Student: The target is a bacterial peptidyl-tRNA hydrolase: MANPKMVIIVRKDLGMRKGKLAAQAAHAAQEAILDRSGPIPRLKDSPDILAWLADNFRKIVVSVNSEAELLELYRQAVERGINHYLVMDLGKTEFAGVKTYTALALGPASESEVDSLSGSLPLI

The starting nanobody, numbered sequentially along its chain, is: EVQLVESGGGLVQAGGSLGLSCSASGLIFSELFMGWYRQAPGKQREFVARITKKSTPYYADTVKGRFTISRDNAKNTVYLQMNSLKPEDTAVYYCSSQTEEGRYYWGQGTLVTVSS

Predicted complex (target, then binder):
């Protein structure tokens, strides 16, 4: 059986510096596996997340060129019940104080589910 | 108290069919993603199928065309119809639910054995 994977989609059009882009991708990956509904953060109780953590945490970073493309992928993940996290940066350092959607993590989930949304997107 | 209770597991010959059901209580069923996972001996629990609150189904590649997920919101029940069963489908099948906040709930599992 194929191991679950995570795909992180970043906004190439924003021109983020490498450090900022890396931090946004890390933020997406971290939050995608956490359940914050209770008083302390816990791992989501997902077999795909647990299998992913028990192996090599495969992550692939890909790009889109607009907020509209990012948000459409987010909408589809929500609609399909695919695990995800959408990063919103408050804009204090790079986006002129404007709240900005910068990255989306898809998964960890089955490879077929994640690829159905992101399989055509270019690697960064 | 959240409860998911599976039923319908059993022994079936390869090529046969079996229907599973899962009754849910303690949650607002119409607002949930419902689904099925399975776990074979010595393997990790794996995704089988999910159905959205709008009744849109999604399937693992290994079961597409053979399995059908459906839901009845009036009965708080999700179903898995399994056709063309193979020995590789032998597993404990778990009903799952997922809230918008990412909280998961699980049933106790029901064993399906497919003999050759």
């Amino acid at each position: 059986m194929a191991n679950p994977k995570m795909v992180i989609i970043v906004r190439k059009d924003l021109g983020m510096r490498k450090g900022k882009l890396a931090a946004q991708a890390a933020h997406a990956a971290q939050e995608a596996i956490l359940d914050r509904s209770g008083p302390i953060p816990r791992l989501k109780d997902s077999p795909d997340i647990l299998a992913w953590l028990a192996d090599n945490f495969r992550k692939i970073v890909v790009s889109v060129n607009s907020e509209a493309e990012l948000l459409e992928l987010y909408r589809q993940a929500v609609e399909r019940g695919i695990n995800h996290y959408l990063v919103m940066d408050l804009g204090k350092t790079e986006f002129a104080g404007v709240k900005t959607y910068t990255a989306l993590a898809l998964g960890p989930a089955s490879e077929s589910e994640v690829d159905s949304l992101s399989g055509s997107l270019p690697l960064i | 108290e959240v409860q998911l209770v599976e039923s319908g597991g059993g022994l079936v010959q390869a090529g046969g069919s079996l229907g599973l059901s899962c009754s849910a209580s303690g949650l607002i069923f119409s607002e949930l993603f419902m689904g099925w996972y399975r776990q074979a001996p010595g393997k990790q629990r794996e995704f089988v199928a999910r159905i959205t609150k709008k009744s849109t189904p999604y399937y693992a590649d290994t079961v597409k065309g053979r399995f059908t997920i459906s839901r009845d919101n009036a009965k708080n029940t999700v179903y898995l119809q399994m056709n063309s069963l193979k020995p590789e489908d032998t597993a404990v099948y778990y009903c799952s639910s997922q809230t918008e906040e990412g909280r998961y709930y699980w049933g106790q599992g029901t064993l399906v054995t497919v003999s050759s």

Tutor: All structures and binding changes discussed here are computed predictions, unconfirmed by measurement.

Student: The first variant changes the binder's tyrosine 104 to isoleucine. This CDR3 tyrosine rests against the target's Asp45 and Ser46. What happens?

Tutor: The change is predicted to impair binding, and no reliable pose emerges. A short, branched side chain may cover that loop less well than a flat ring. The starting design remains the parent.

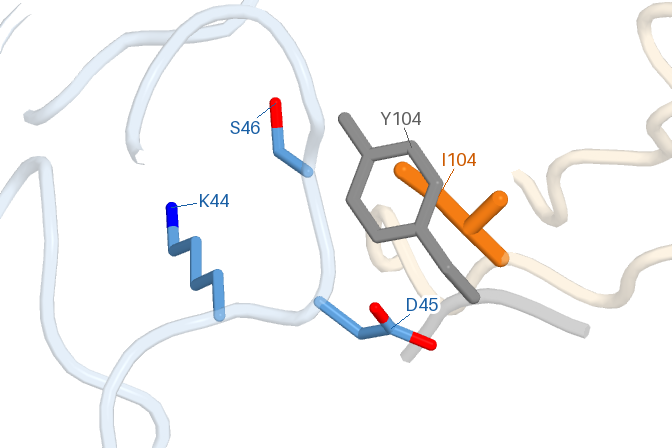
Tyrosine 104 to isoleucine beside target Lys44, Asp45 and Ser46, with the old side chain gray, the new one orange and the target blue. Throughout, dashed lines are the polar contacts of just the one model drawn; only those that persist from model to model count as bonds in the text.

Student: What about phenylalanine 33 to aspartate, in CDR1? The ring lies against target Glu79, Arg80 and Gly81.

Tutor: That is predicted to be deleterious, again without a dependable pose. Aspartate removes the ring and brings negative charge near the target's Glu79, and either could be costly. The parent stays.

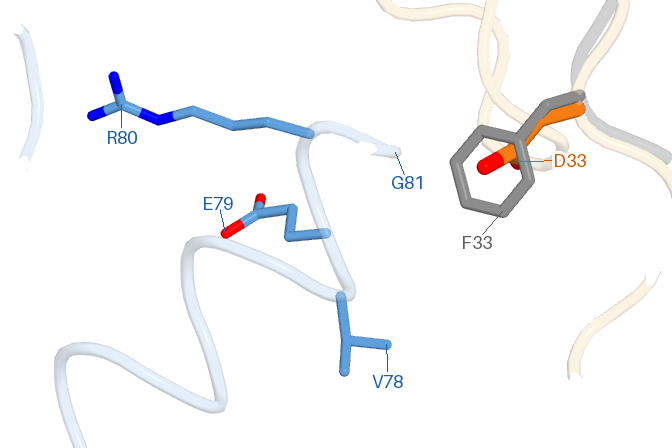
Phenylalanine 33 to aspartate, with target Val78, Glu79, Arg80 and Gly81.

Student: Suppose we change phenylalanine 33 to tyrosine, along with arginine 103 to isoleucine. That CDR3 arginine forms a salt bridge with target Asp35.

Tutor: The modelled interface improves greatly, and this becomes the parent. Tyr33 hydrogen-bonds to the backbone of target Val78 and packs against Val78 and Gly81, while Ile103 leans on Asp35. Elsewhere, binder Glu100 reaches Val78, the backbone of binder Glu101 bonds to target Lys44, and binder Trp106 gains a bond to the target's Asp45 backbone. Tyrosine's hydroxyl may anchor the ring while CDR3 settles more closely, but the two changes cannot be credited separately.

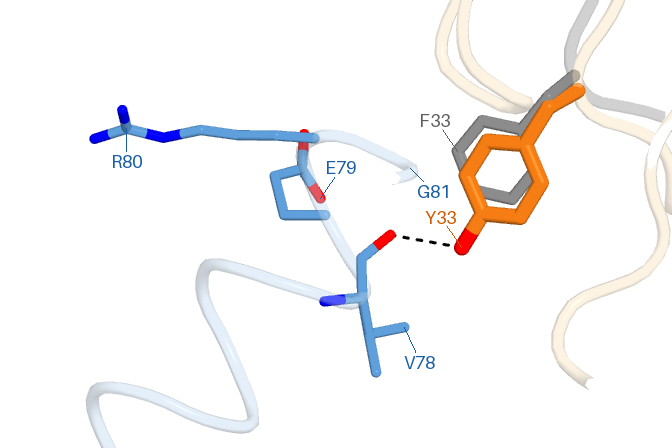
Phenylalanine 33 to tyrosine, with target Val78, Glu79, Arg80 and Gly81.

Student: Next come tyrosine 58 to aspartate and tyrosine 104 to arginine. Tyr58, in CDR2, lies against target Arg80, and Tyr104 still meets Asp45 and Ser46.

Tutor: Together they are predicted to impair binding severely, leaving no trustworthy pose. Each new charge looks complementary to its neighbor, yet each costs an aromatic ring. This pair alone cannot show which matters, and neither is kept.

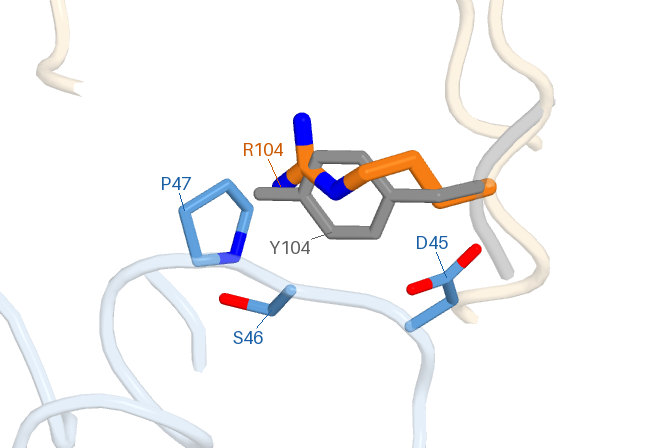
Tyrosine 104 to arginine, overlaid on the parent's pose, with target Asp45, Ser46 and Pro47.

Student: And tyrosine 104 to arginine alone, at that same Asp45 and Ser46 contact?

Tutor: It is predicted to be neutral, so the parent stands. Arg104 packs against Asp45 but not Ser46, and the binder's Arg45 loses touch with target Pro47. Arginine's long chain and flat tip may substitute adequately for the ring. That casts suspicion on position 58 in the previous pair.

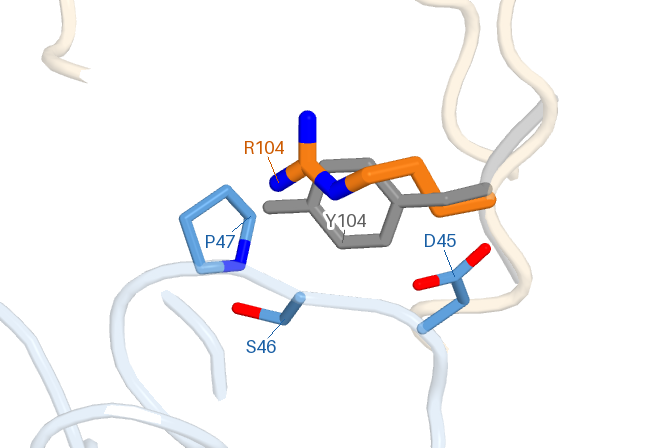
Tyrosine 104 to arginine, with target Asp45, Ser46 and Pro47.

Student: How about leucine 32 to tyrosine? This CDR1 leucine has no consistent contact with the target.

Tutor: The change is predicted to improve binding and is carried forward. Tyr32 has no consistent contact either, so the contacts do not explain the gain. It might help shape the loop that presents Tyr33.

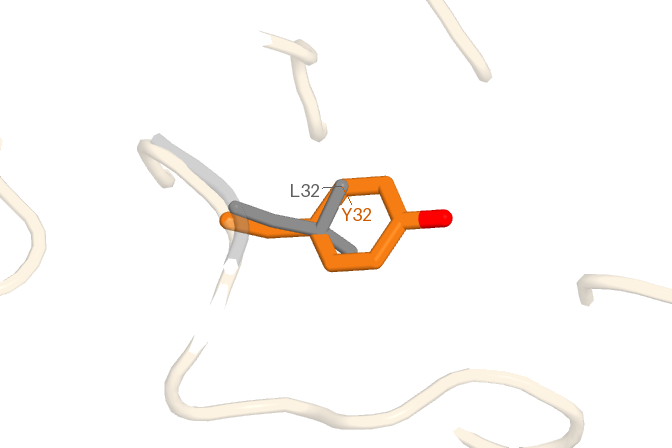
Leucine 32 to tyrosine, with no target residue near enough to draw.

Student: In CDR3, Glu101 hydrogen-bonds through its backbone to target Lys44. What does glutamate 101 to lysine do?

Tutor: The modelled interface is essentially unchanged, and the parent keeps glutamate. Lys101 makes the same bond. Since that bond uses the main chain, the side chain's charge probably matters little.

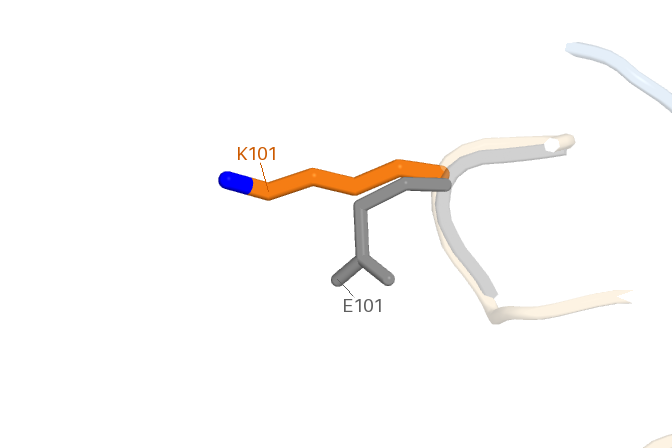
Glutamate 101 to lysine, with no target residue near enough to draw.

Student: What if glutamate 101 to lysine is combined with tyrosine 104 to arginine, involving both the Lys44 bond and the packing against Asp45 and Ser46?

Tutor: The combination is predicted to be neutral and is not adopted. Lys101 retains its bond, and Arg104 now hydrogen-bonds to the target's Asp45 backbone, while binder Trp106 loses its own bond to that backbone. One bond seems simply to replace another.

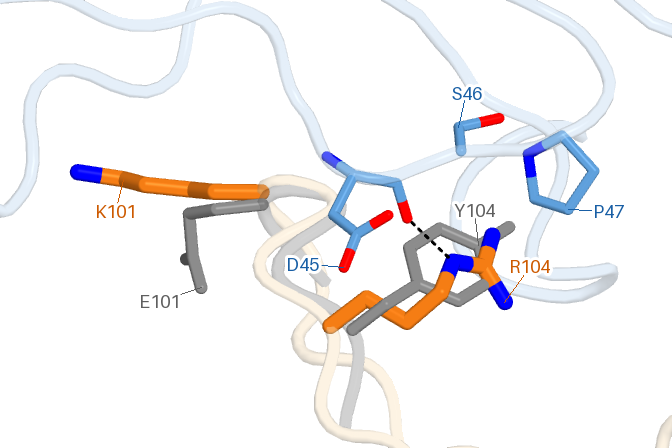
Tyrosine 104 to arginine and glutamate 101 to lysine, with target Asp45, Ser46 and Pro47.

Student: Now arginine 50 to asparagine, in CDR2. The arginine hydrogen-bonds to the backbone of target Arg80, touches Gly81 and forms a salt bridge with Glu113.

Tutor: Here the modelled interface deteriorates sharply, with no credible pose, so Arg50 stays. Asparagine is uncharged and probably too short to link the end of one target helix, at Arg80, to Glu113 on another.

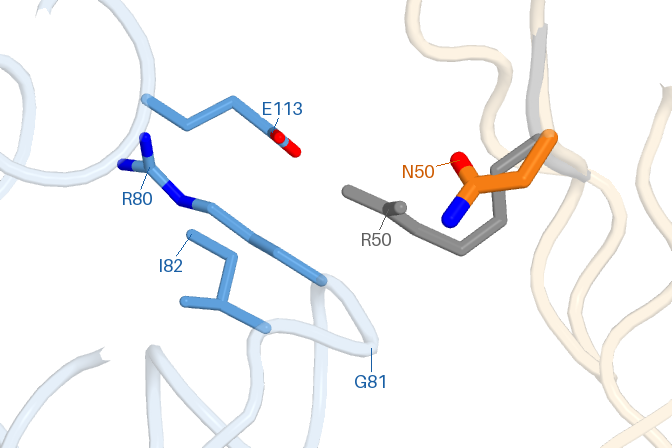
Arginine 50 to asparagine, overlaid on the parent's pose, with target Arg80, Gly81, Ile82 and Glu113.

Student: Gln98, in CDR3, hydrogen-bonds to the backbone of target Gly81. How does glutamine 98 to valine fare?

Tutor: It is predicted to be beneficial and joins the parent. Val98 gives up that bond and makes no lasting target contact, so the contacts offer no explanation. Perhaps valine, which favors extended backbones, steadies the base of CDR3.

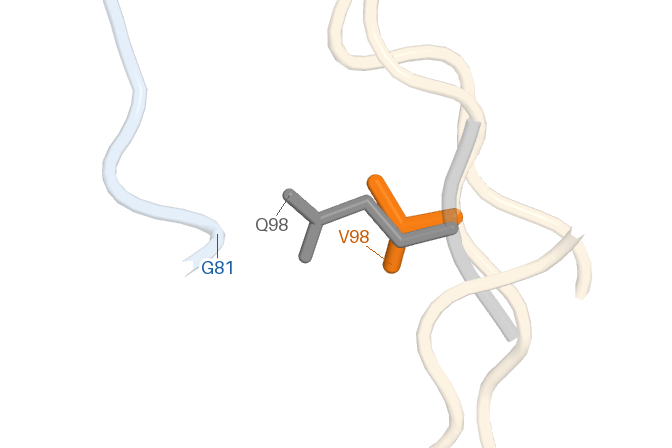
Glutamine 98 to valine, with target Gly81.

Student: What about glycine 102 to proline? This CDR3 glycine only grazes target Lys44 and Asn83.

Tutor: Proline is predicted to be strongly deleterious, and no convincing pose is found. It restricts the backbone and removes an amide hydrogen, which could distort the turn between the binder's contacting residues 101 and 103. Glycine is retained.

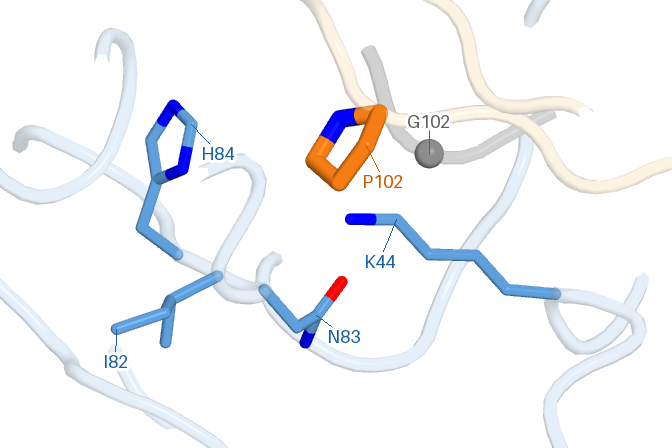
Glycine 102 to proline, with target Lys44, Ile82, Asn83 and His84.

Student: Take tyrosine 58 to aspartate by itself, replacing the ring that lies against target Arg80.

Tutor: This is predicted to impair binding greatly, so the parent is unchanged. Asp58 does form a salt bridge with Arg80, but it also sits near the target's negative Glu113, and binder Gln44 loses contact with target Ala51. Repulsion and lost ring packing probably outweigh the bridge. This change could also account for the earlier result with Arg104.

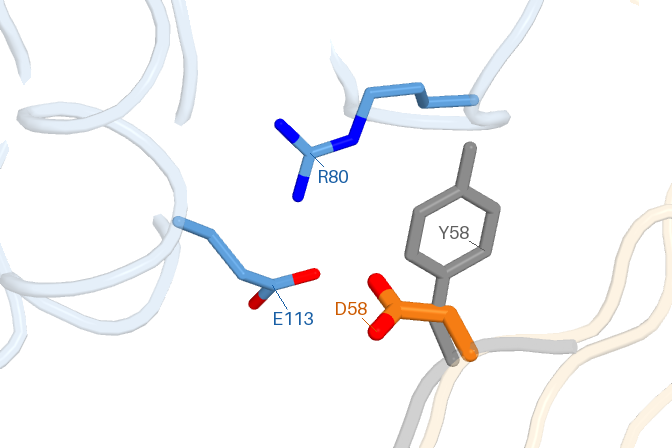
Tyrosine 58 to aspartate, with target Arg80 and Glu113.

Student: And isoleucine 103 to asparagine, where the isoleucine packs against target Asp35?

Tutor: The modelled interface deteriorates, and isoleucine stays. Asn103 merely brushes the target's Asp35 and Ser37. Although these neighbors are polar, a nonpolar side chain seems to fit against them more snugly than a small amide.

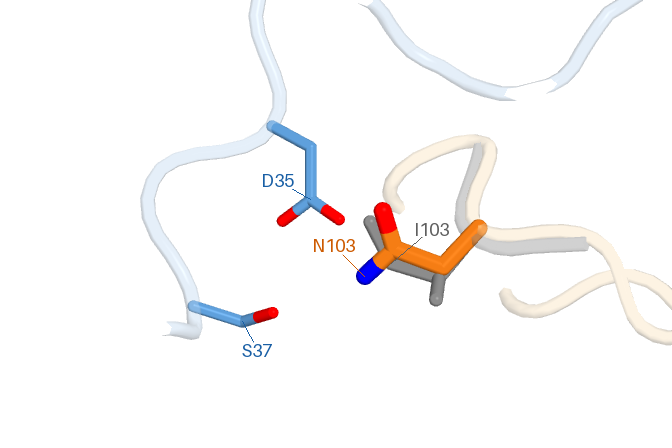
Isoleucine 103 to asparagine, with target Asp35 and Ser37.

Student: What does tyrosine 104 to isoleucine do in the current parent, where the ring still rests on target Asp45 and Ser46?

Tutor: It is predicted to be highly deleterious and is dropped. Ile104 touches both residues, but the pose shifts and binder Gln44 leaves target Ala51. Since arginine is tolerated, aromaticity itself seems unnecessary. Reach, a flat polar end or the absence of branching near the backbone may be what counts.

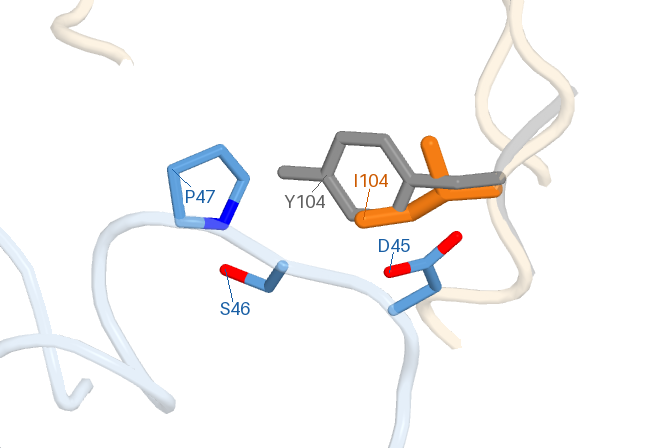
Tyrosine 104 to isoleucine, with target Asp45, Ser46 and Pro47.

Student: Lys54, in CDR2, makes only glancing contact with target Glu79. What about lysine 54 to histidine?

Tutor: Histidine is predicted to impair binding, so lysine remains. His54 has no persistent target contact. Being shorter and mostly uncharged, it may forfeit a loose attraction to Glu79, though so faint a contact is thin evidence.

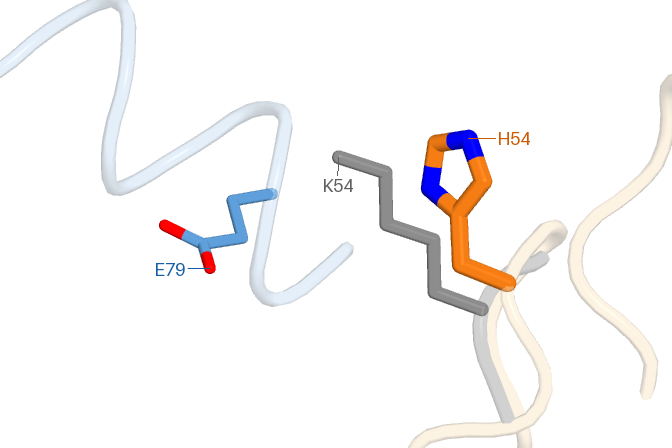
Lysine 54 to histidine, with target Glu79.

Student: Consider arginine 50 to tyrosine with glycine 102 to alanine. Arg50 engages target Arg80, Gly81 and Glu113, while Gly102 skims Lys44 and Asn83.

Tutor: The modelled interface deteriorates drastically, no reliable pose remains, and neither change is kept. Tyrosine cannot supply the salt bridge, and alanine may crowd or strain the CDR3 turn. Either or both could be responsible.

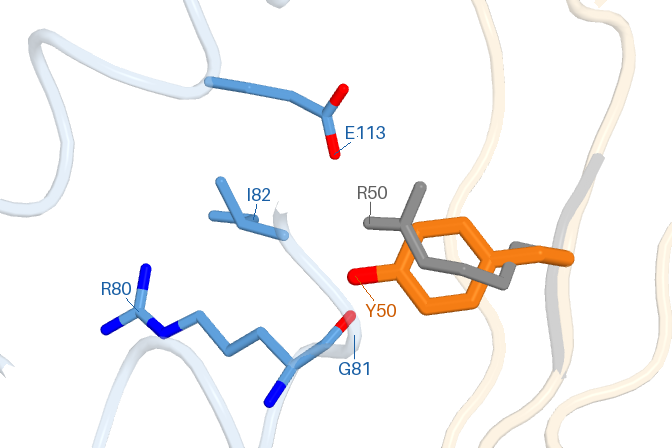
Arginine 50 to tyrosine, overlaid on the parent's pose, with target Arg80, Gly81, Ile82 and Glu113.

Student: Which design comes out best overall?

Tutor: The parent carrying Tyr32, Tyr33, Val98 and Ile103. It is predicted to bind far better than the starting design, although confidence in its modelled interface is only moderate. Its sequence is: EVQLVESGGGLVQAGGSLGLSCSASGLIFSEYYMGWYRQAPGKQREFVARITKKSTPYYADTVKGRFTISRDNAKNTVYLQMNSLKPEDTAVYYCSSVTEEGIYYWGQGTLVTVSS

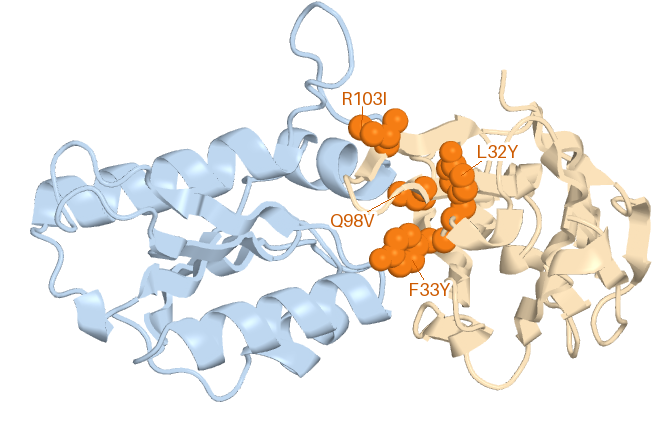
The final complex, with the target pale blue, the binder pale orange and side chains that differ from the start shown as orange spheres.

Student: So what does this target want from a binder?

Tutor: Around the target's Val78 to Gly81 and nearby Glu113, the predictions favor a long, positive arginine at binder position 50 and rings at 33 and 58, with Tyr33 bonding to the target backbone. Lysine is preferred over histidine at 54.

Along the target's Lys44 to Pro47, they favor tyrosine or arginine at binder position 104 and a backbone bond from 101, where either charge is tolerated. The binder's framework residues Tyr37, Arg45 and Trp106 pack against Pro47, and its Gln44 meets target Ala51, though none of these is varied here.

The predictions also favor a nonpolar isoleucine at 103 against target Asp35, a flexible glycine at 102, and Tyr32 and Val98, which may help indirectly. They argue against aspartate at 33 or 58, asparagine at 50 or 103, proline at 102 and isoleucine at 104, and against assuming that a new salt bridge will repay the loss of a well-packed ring.